# Designing a minibinder for a sigma-70 region 2 domain

The target is the sigma-70 region 2 domain protein from Granulicella tundricola.

Target sequence: MSTAGVFAQSDAILFARVQAGDEKVMGLLYDLYSSVVYSIALAVVSSTDNAEDVLHETFMQLWREPTSFALRDGSLKASLATSTFRRAVQVRDKYQAAAFTASKNKEETL

Starting binder sequence: QRDERFLEFLEILLEFQRALRRLVRAFKKNGGSKKDLKKAFDIVLKKYSKKIAKKAPGLDLDFVDRILRRQVERILALFQ

The predicted pose of the binder on its target:
Amino acid sequence: MSTAGVFAQSDAILFARVQAGDEKVMGLLYDLYSSVVYSIALAVVSSTDNAEDVLHETFMQLWREPTSFALRDGSLKASLATSTFRRAVQVRDKYQAAAFTASKNKEETL
Amino acid sequence: QRDERFLEFLEILLEFQRALRRLVRAFKKNGGSKKDLKKAFDIVLKKYSKKIAKKAPGLDLDFVDRILRRQVERILALFQ
């Protein structure tokens, strides 16, 4: 029995532990991946506050609804990156829409 | 049933990271030393450890300490 097979499945094991409510594994995942998640978010939203919100919401979703994360690639890192990217885009688009509306409102009142 | 205690911990952890990153930015802007930044980080760490103990009681203290100190090390590295 190869130990290489066990290491190749470590994300799947960690993910199963998160699904079982293991707070210590959740902390390990945060330590492992929070910097990557933040970097992806920041690249999309270009705002440190918004990137911090995306980081927070990504890990909140992982804890609240772990089954919503797909491990189709067999990598929890890849799933987190995908979820982060999608959330960051939503946040970016929301603020772009809000900024446009605010600009139109100012113009009308002037 | 998900534990609301862990959700509170994540909220406080976000605040902690924001505080640390703001200190890095402030020290870079004002030419502060890494030695002084570490002292400021230790103050923030102590404050947020107390806040977690109060707002998310019953979490494993070794778990909380490990997470907070790891974030300190990672965010301090941004100062270099």

All structures and binding outcomes here are computed predictions, not experimental measurements.

## The binder's N-terminal loop and helix 1

The first variant makes two edits in helix 1, Leu7Gln and Leu10Ile, and ranks about level with the starting design. Neither design can be placed reliably on the target, so there are no contacts to compare. The starting design remains the parent, meaning the best design so far, on which the next variant is built.

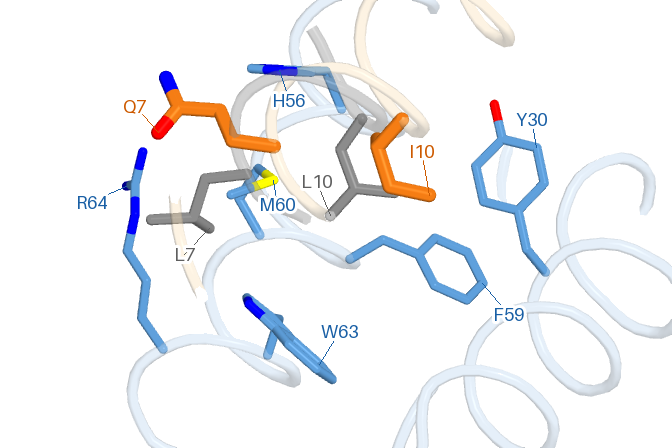
Leu7Gln and Leu10Ile near target Tyr30, Met60 and Trp63, with old side chains gray, new ones orange and target residues blue. Each close-up shows one of several predicted models, with close polar atoms joined by dashes; the text goes by what most predictions agree on, which may be fewer bonds.

With Arg2Asn, in the N-terminal loop, predicted affinity falls. The edit shortens the side chain and removes a positive charge, but the binding mode is still uncertain and offers no explanation.

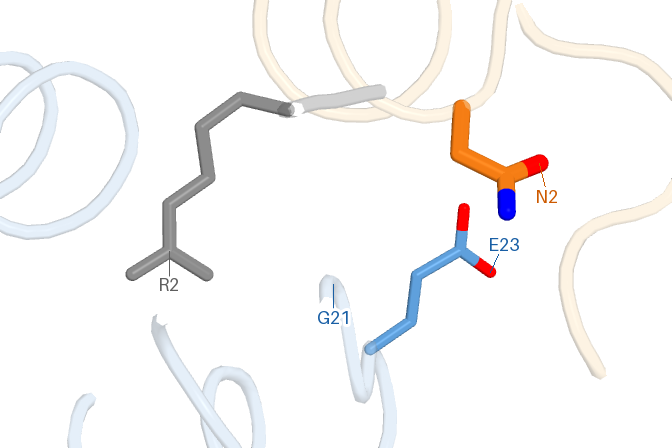
Arg2Asn near target Gly21 and Glu23, with the old binder laid onto the new pose.

Leu10Tyr and Leu14Phe together rank lower than the parent. Both put aromatic rings on helix 1. Without a dependable pose, we cannot tell whether either ring crowds the target.

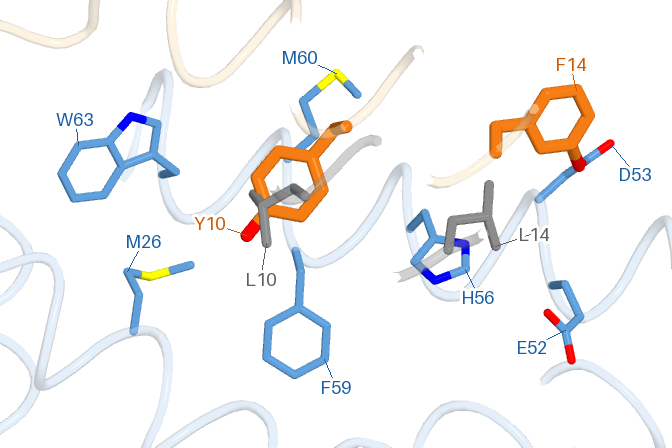
Leu10Tyr and Leu14Phe with target Glu52, His56, Phe59 and Met60.

Pairing Asp3Ser with Glu11Asp raises predicted affinity sharply, and this variant becomes the parent. The binder now has a well-defined position. Its loop residue Ser3 hydrogen-bonds to target Glu23 and, through its backbone, to target Trp63, while Asp11 on helix 1 hydrogen-bonds to target His56. Removing a negative charge near Glu23 may relieve repulsion, although the effects of the two edits cannot be separated.

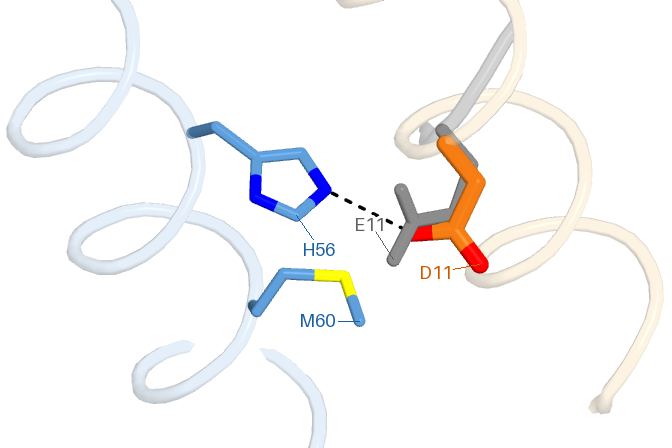
Glu11Asp beside target His56 and Met60.

The Phe6Tyr variant is expected to be a weaker binder. Phe6 on helix 1 rests against target Glu23, Met26 and Trp63, whereas tyrosine keeps only the latter two contacts. The added hydroxyl may be awkward to accommodate on this partly nonpolar patch.

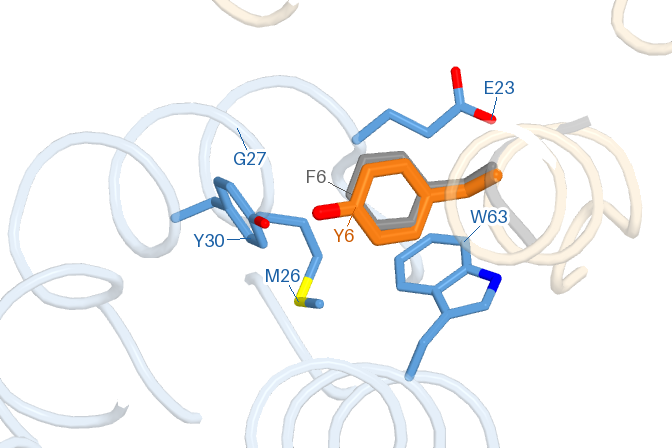
Phe6Tyr among target Glu23, Met26 and Trp63.

Leu7Ala ranks higher and is carried forward. The leucine lies against target Met60, Trp63 and Arg64. Alanine reaches only Met60, but binder Glu4 gains a salt bridge with target Arg64. A smaller side chain plausibly leaves room for that pairing, so trimming a residue can benefit its neighbours.

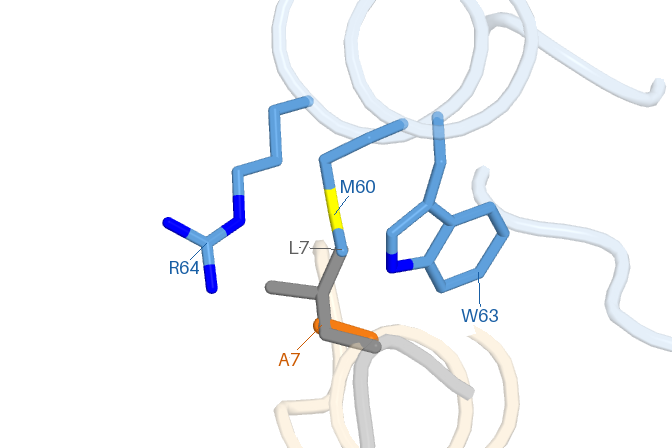
Leu7Ala facing target Met60, Trp63 and Arg64.

When Arg2His is combined with Arg5Tyr, predicted affinity falls. In the parent, Arg2 hydrogen-bonds to the backbone of target Val18, Gln19 and Trp63, and Arg5 forms a salt bridge with target Glu23. His2 only grazes Glu23, while Tyr5 contacts it and makes a backbone hydrogen bond but cannot pair with its charge. Binder Ser3 and Gln17 also lose hydrogen bonds. These losses seem to outweigh a new contact between binder Phe6 and target Tyr30.

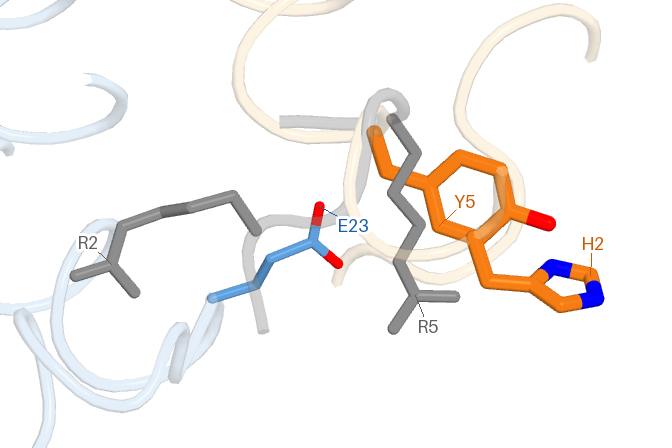
Arg2His and Arg5Tyr near target Glu23, with the old binder superimposed on the new pose.

Another pair at these positions, Arg2Trp and Arg5Asn, ranks lower than the parent. Trp2 finds no lasting contact, and Asn5 touches target Glu23 without the salt bridge. Both pairs suggest that arginine's reach, charge and hydrogen-bond donors matter here, though neither isolates a position.

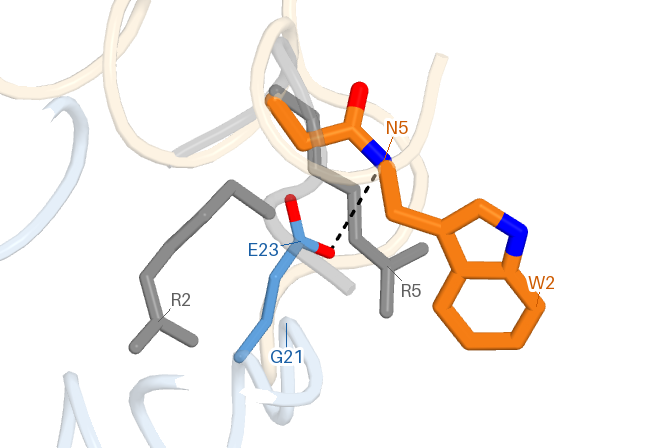
Arg2Trp and Arg5Asn near target Gly21 and Glu23, with the old binder overlaid on the new pose.

## Contacts from target Glu23 to Glu52

The variant carrying Gln17Asn and Asp60Glu is expected to be a stronger binder, and it becomes the parent. On helix 1, Gln17 hydrogen-bonds to target Tyr30, whereas the shorter Asn17 sits against target Glu52 and hydrogen-bonds to it. In the binder's loop, Asp60 has a salt bridge with target Lys24, which Glu60 only brushes in this model. The contacts make Asn17 the likelier contributor, but neither edit is tested alone.

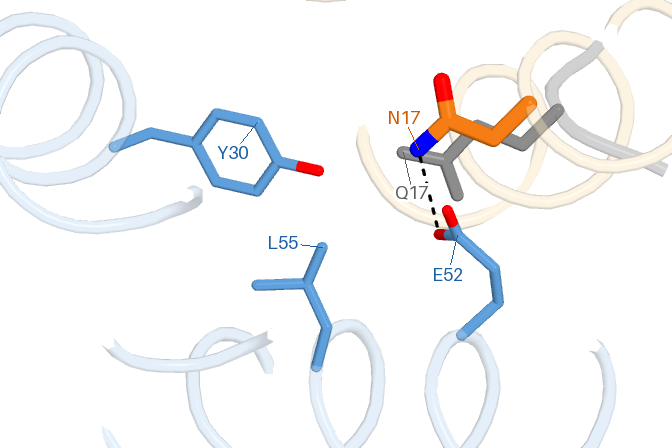
Gln17Asn with target Tyr30, Glu52 and Leu55.

Leu59Met with Arg70Gln sends predicted affinity steeply down. Either loop residue at binder position 59 scarcely reaches target Glu23. On helix 3, Gln70 replaces a salt bridge to target Asp31 with hydrogen bonds to that residue's backbone and to target Ser34. The lost charge pair is the more evident suspect, suggesting that neutral hydrogen bonds are a poor substitute here.

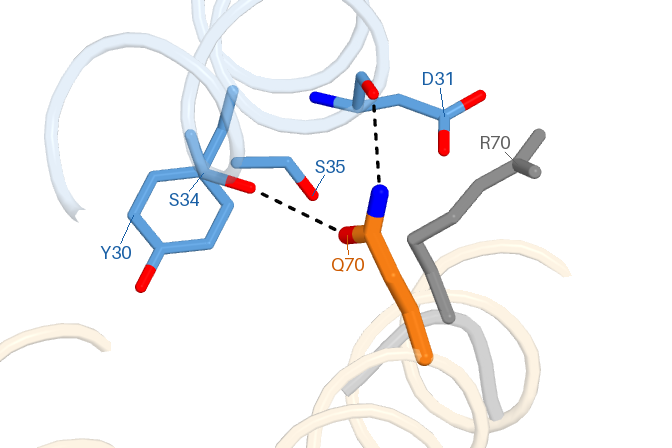
Arg70Gln opposite target Asp31 and Ser34.

Arg2Asn returns alongside Phe63Tyr, and the variant ranks far lower. Asn2 still touches target Trp63 and bonds to its backbone, but loses arginine's contacts with target Val18, Gln19 and Pro66. At binder position 63 on helix 3, both rings lie against target Gly27. The shortened reach at position 2 fits the earlier result for Arg2Asn, though the tyrosine may add to the cost.

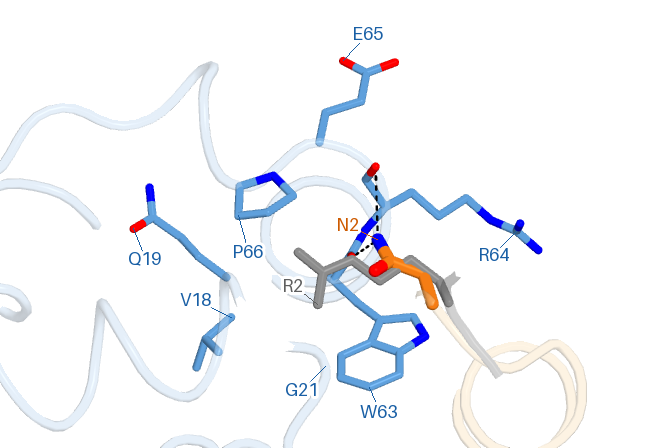
Arg2Asn with target Val18, Gln19, Trp63 and Pro66.

The single edit Ile75Glu on helix 3 lowers predicted affinity. Isoleucine makes only marginal contact with target Glu52, but glutamate brings a negative charge close to it. Repulsion is the likely cause, since charges interact even without tight packing.

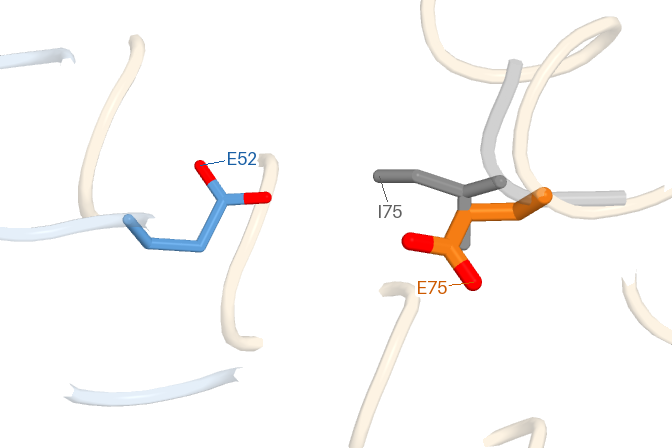
Ile75Glu next to target Glu52.

Arg5Asn plus Phe63Asp is expected to give a weaker binder. Asn5 exchanges the salt bridge to target Glu23 for a hydrogen bond. Asp63 gives up the ring's contact with target Gly27 and merely skims target Leu28, while several other contacts rearrange. Glycine leaves a helix surface exposed for a ring to cover, so lost packing, lost charge or both could be responsible.

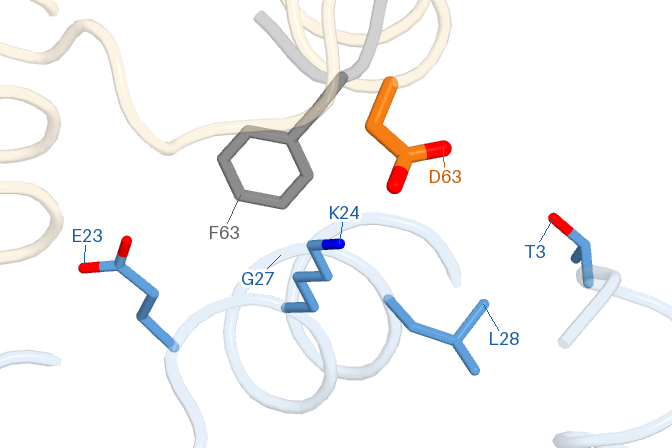
Phe63Asp near target Lys24, Gly27 and Leu28.

## Around target Tyr30, Tyr38 and Asp53

With Arg18Lys and Leu78Glu, predicted affinity rises, and both edits pass into the parent. Lys18 on helix 1 preserves the salt bridge to target Asp53 and adds contact with target Asp49. On helix 3, Leu78 has no stable partner, whereas Glu78 hydrogen-bonds to target Tyr38. Binder Gln71 also gains a hydrogen bond to target Ser34, and binder Arg74 settles against Tyr38. Helix 3 may be better seated, though the credit belongs to the pair.

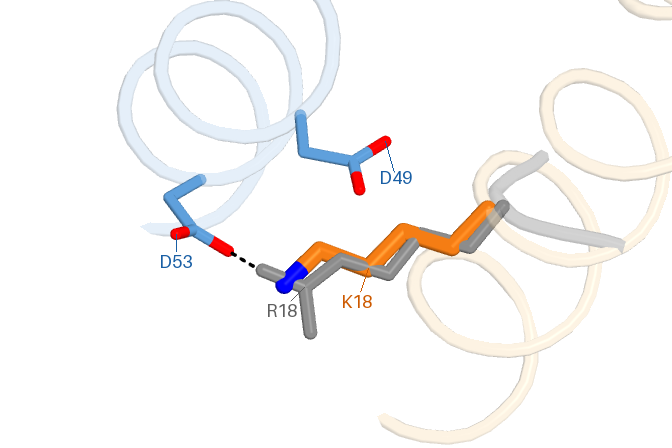
Arg18Lys facing target Asp49 and Asp53.

Two helix 3 edits, Ile67Trp and Ile75His, together rank lower. Trp67 keeps isoleucine's contacts with target Gly27 and Tyr30 and adds Met26, while position 75 still hardly meets target Glu52. However, binder Leu10 loses contact with Tyr30, and binder Asn17 and Gln71 lose their hydrogen bonds to target Glu52 and Ser34, respectively. The bulky indole may push these neighbours out of place.

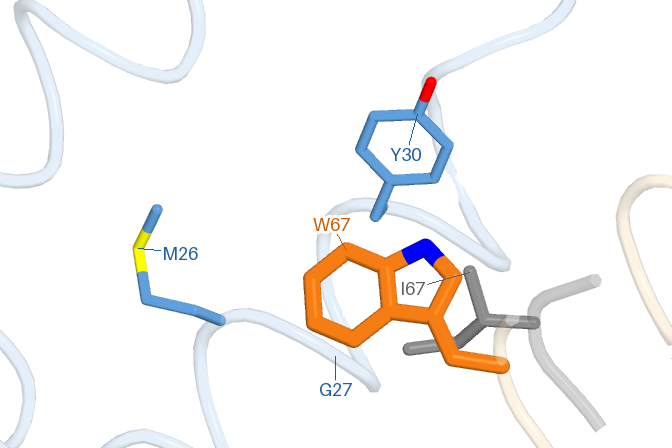
Ile67Trp beside target Met26, Gly27 and Tyr30.

Asn17Asp is expected to make a much weaker binder. In the current parent, Asn17 hydrogen-bonds to both target Tyr30 and Glu52. Aspartate has nearly the same shape, but lacks the amide donor and sets a negative charge against Glu52, which probably explains the large drop. The disturbance extends to binder Glu60, which loses the salt bridge it makes with target Lys24 in this parent.

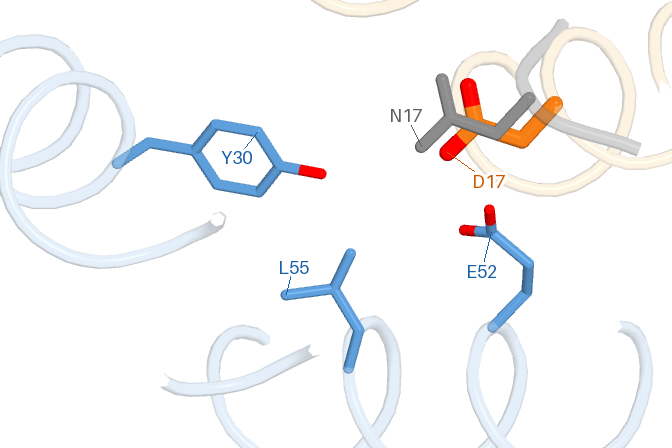
Asn17Asp with target Tyr30, Glu52 and Leu55.

Arg74Ser with Glu78Tyr leaves predicted affinity about unchanged, so the parent is kept. Arg74 lies along target Ser35 and Tyr38 and forms a salt bridge with target Glu52, while Ser74 only hydrogen-bonds to Ser35. Tyr78 trades a hydrogen bond to Tyr38 for packing against it. On helix 1, Lys18 and Arg25 gain contacts and Arg21 loses its contact with target Thr48. The gains and losses may roughly cancel.

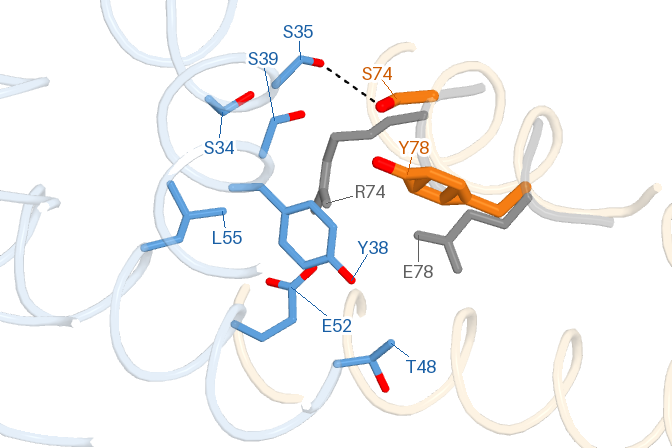
Arg74Ser and Glu78Tyr near target Ser35, Tyr38 and Glu52.

## The whole interface

The best design is the variant that introduces Arg18Lys and Leu78Glu, on top of Asp3Ser, Glu11Asp, Leu7Ala, Gln17Asn and Asp60Glu. It ranks far higher than the start and has a confidently predicted interface.

Final binder sequence: QRSERFAEFLDILLEFNKALRRLVRAFKKNGGSKKDLKKAFDIVLKKYSKKIAKKAPGLELDFVDRILRRQVERILAEFQ

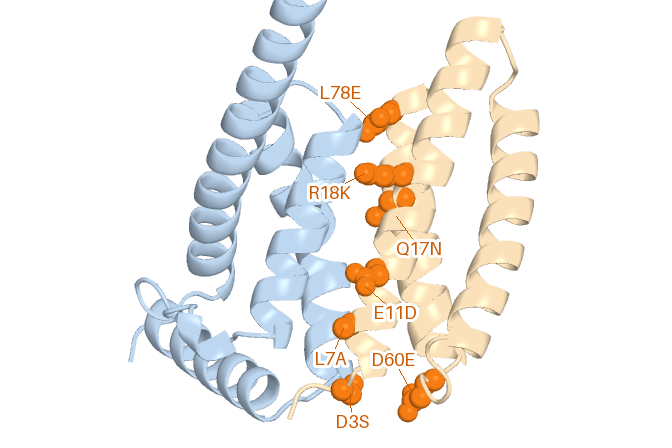
The final complex, with the target pale blue, the binder pale orange and side chains that differ from the start as orange spheres.

At the binder's N-terminus, the predictions favor arginine at position 2 to reach the target backbone, with serine at 3 and arginine at 5 beside target Glu23. On the nonpolar patch around target Met26, Phe59, Met60 and Trp63, they favor phenylalanine at 6 and a small alanine at 7, alongside binder Leu10. Binder Asp11 supplies a hydrogen bond to target His56, and binder Phe63 and Ile67 cover target Gly27.

Much of the remaining target surface is acidic. Here the predictions favor a neutral amide, asparagine, at binder position 17 and positive side chains around it: Lys18, Arg21 and Arg25 pair with target Asp53, Glu52 and Asp49, respectively, and Arg70 with target Asp31. Binder Arg74 and Glu78 engage target Tyr38, although serine and tyrosine together do about as well.

The predictions argue against acidic residues at binder positions 17 and 75, and against tyrosine at 6. With less certainty, because the evidence comes mostly from paired edits, they also disfavor replacing the arginines at 2, 5 and 70, changing Phe63, or putting tryptophan at 67.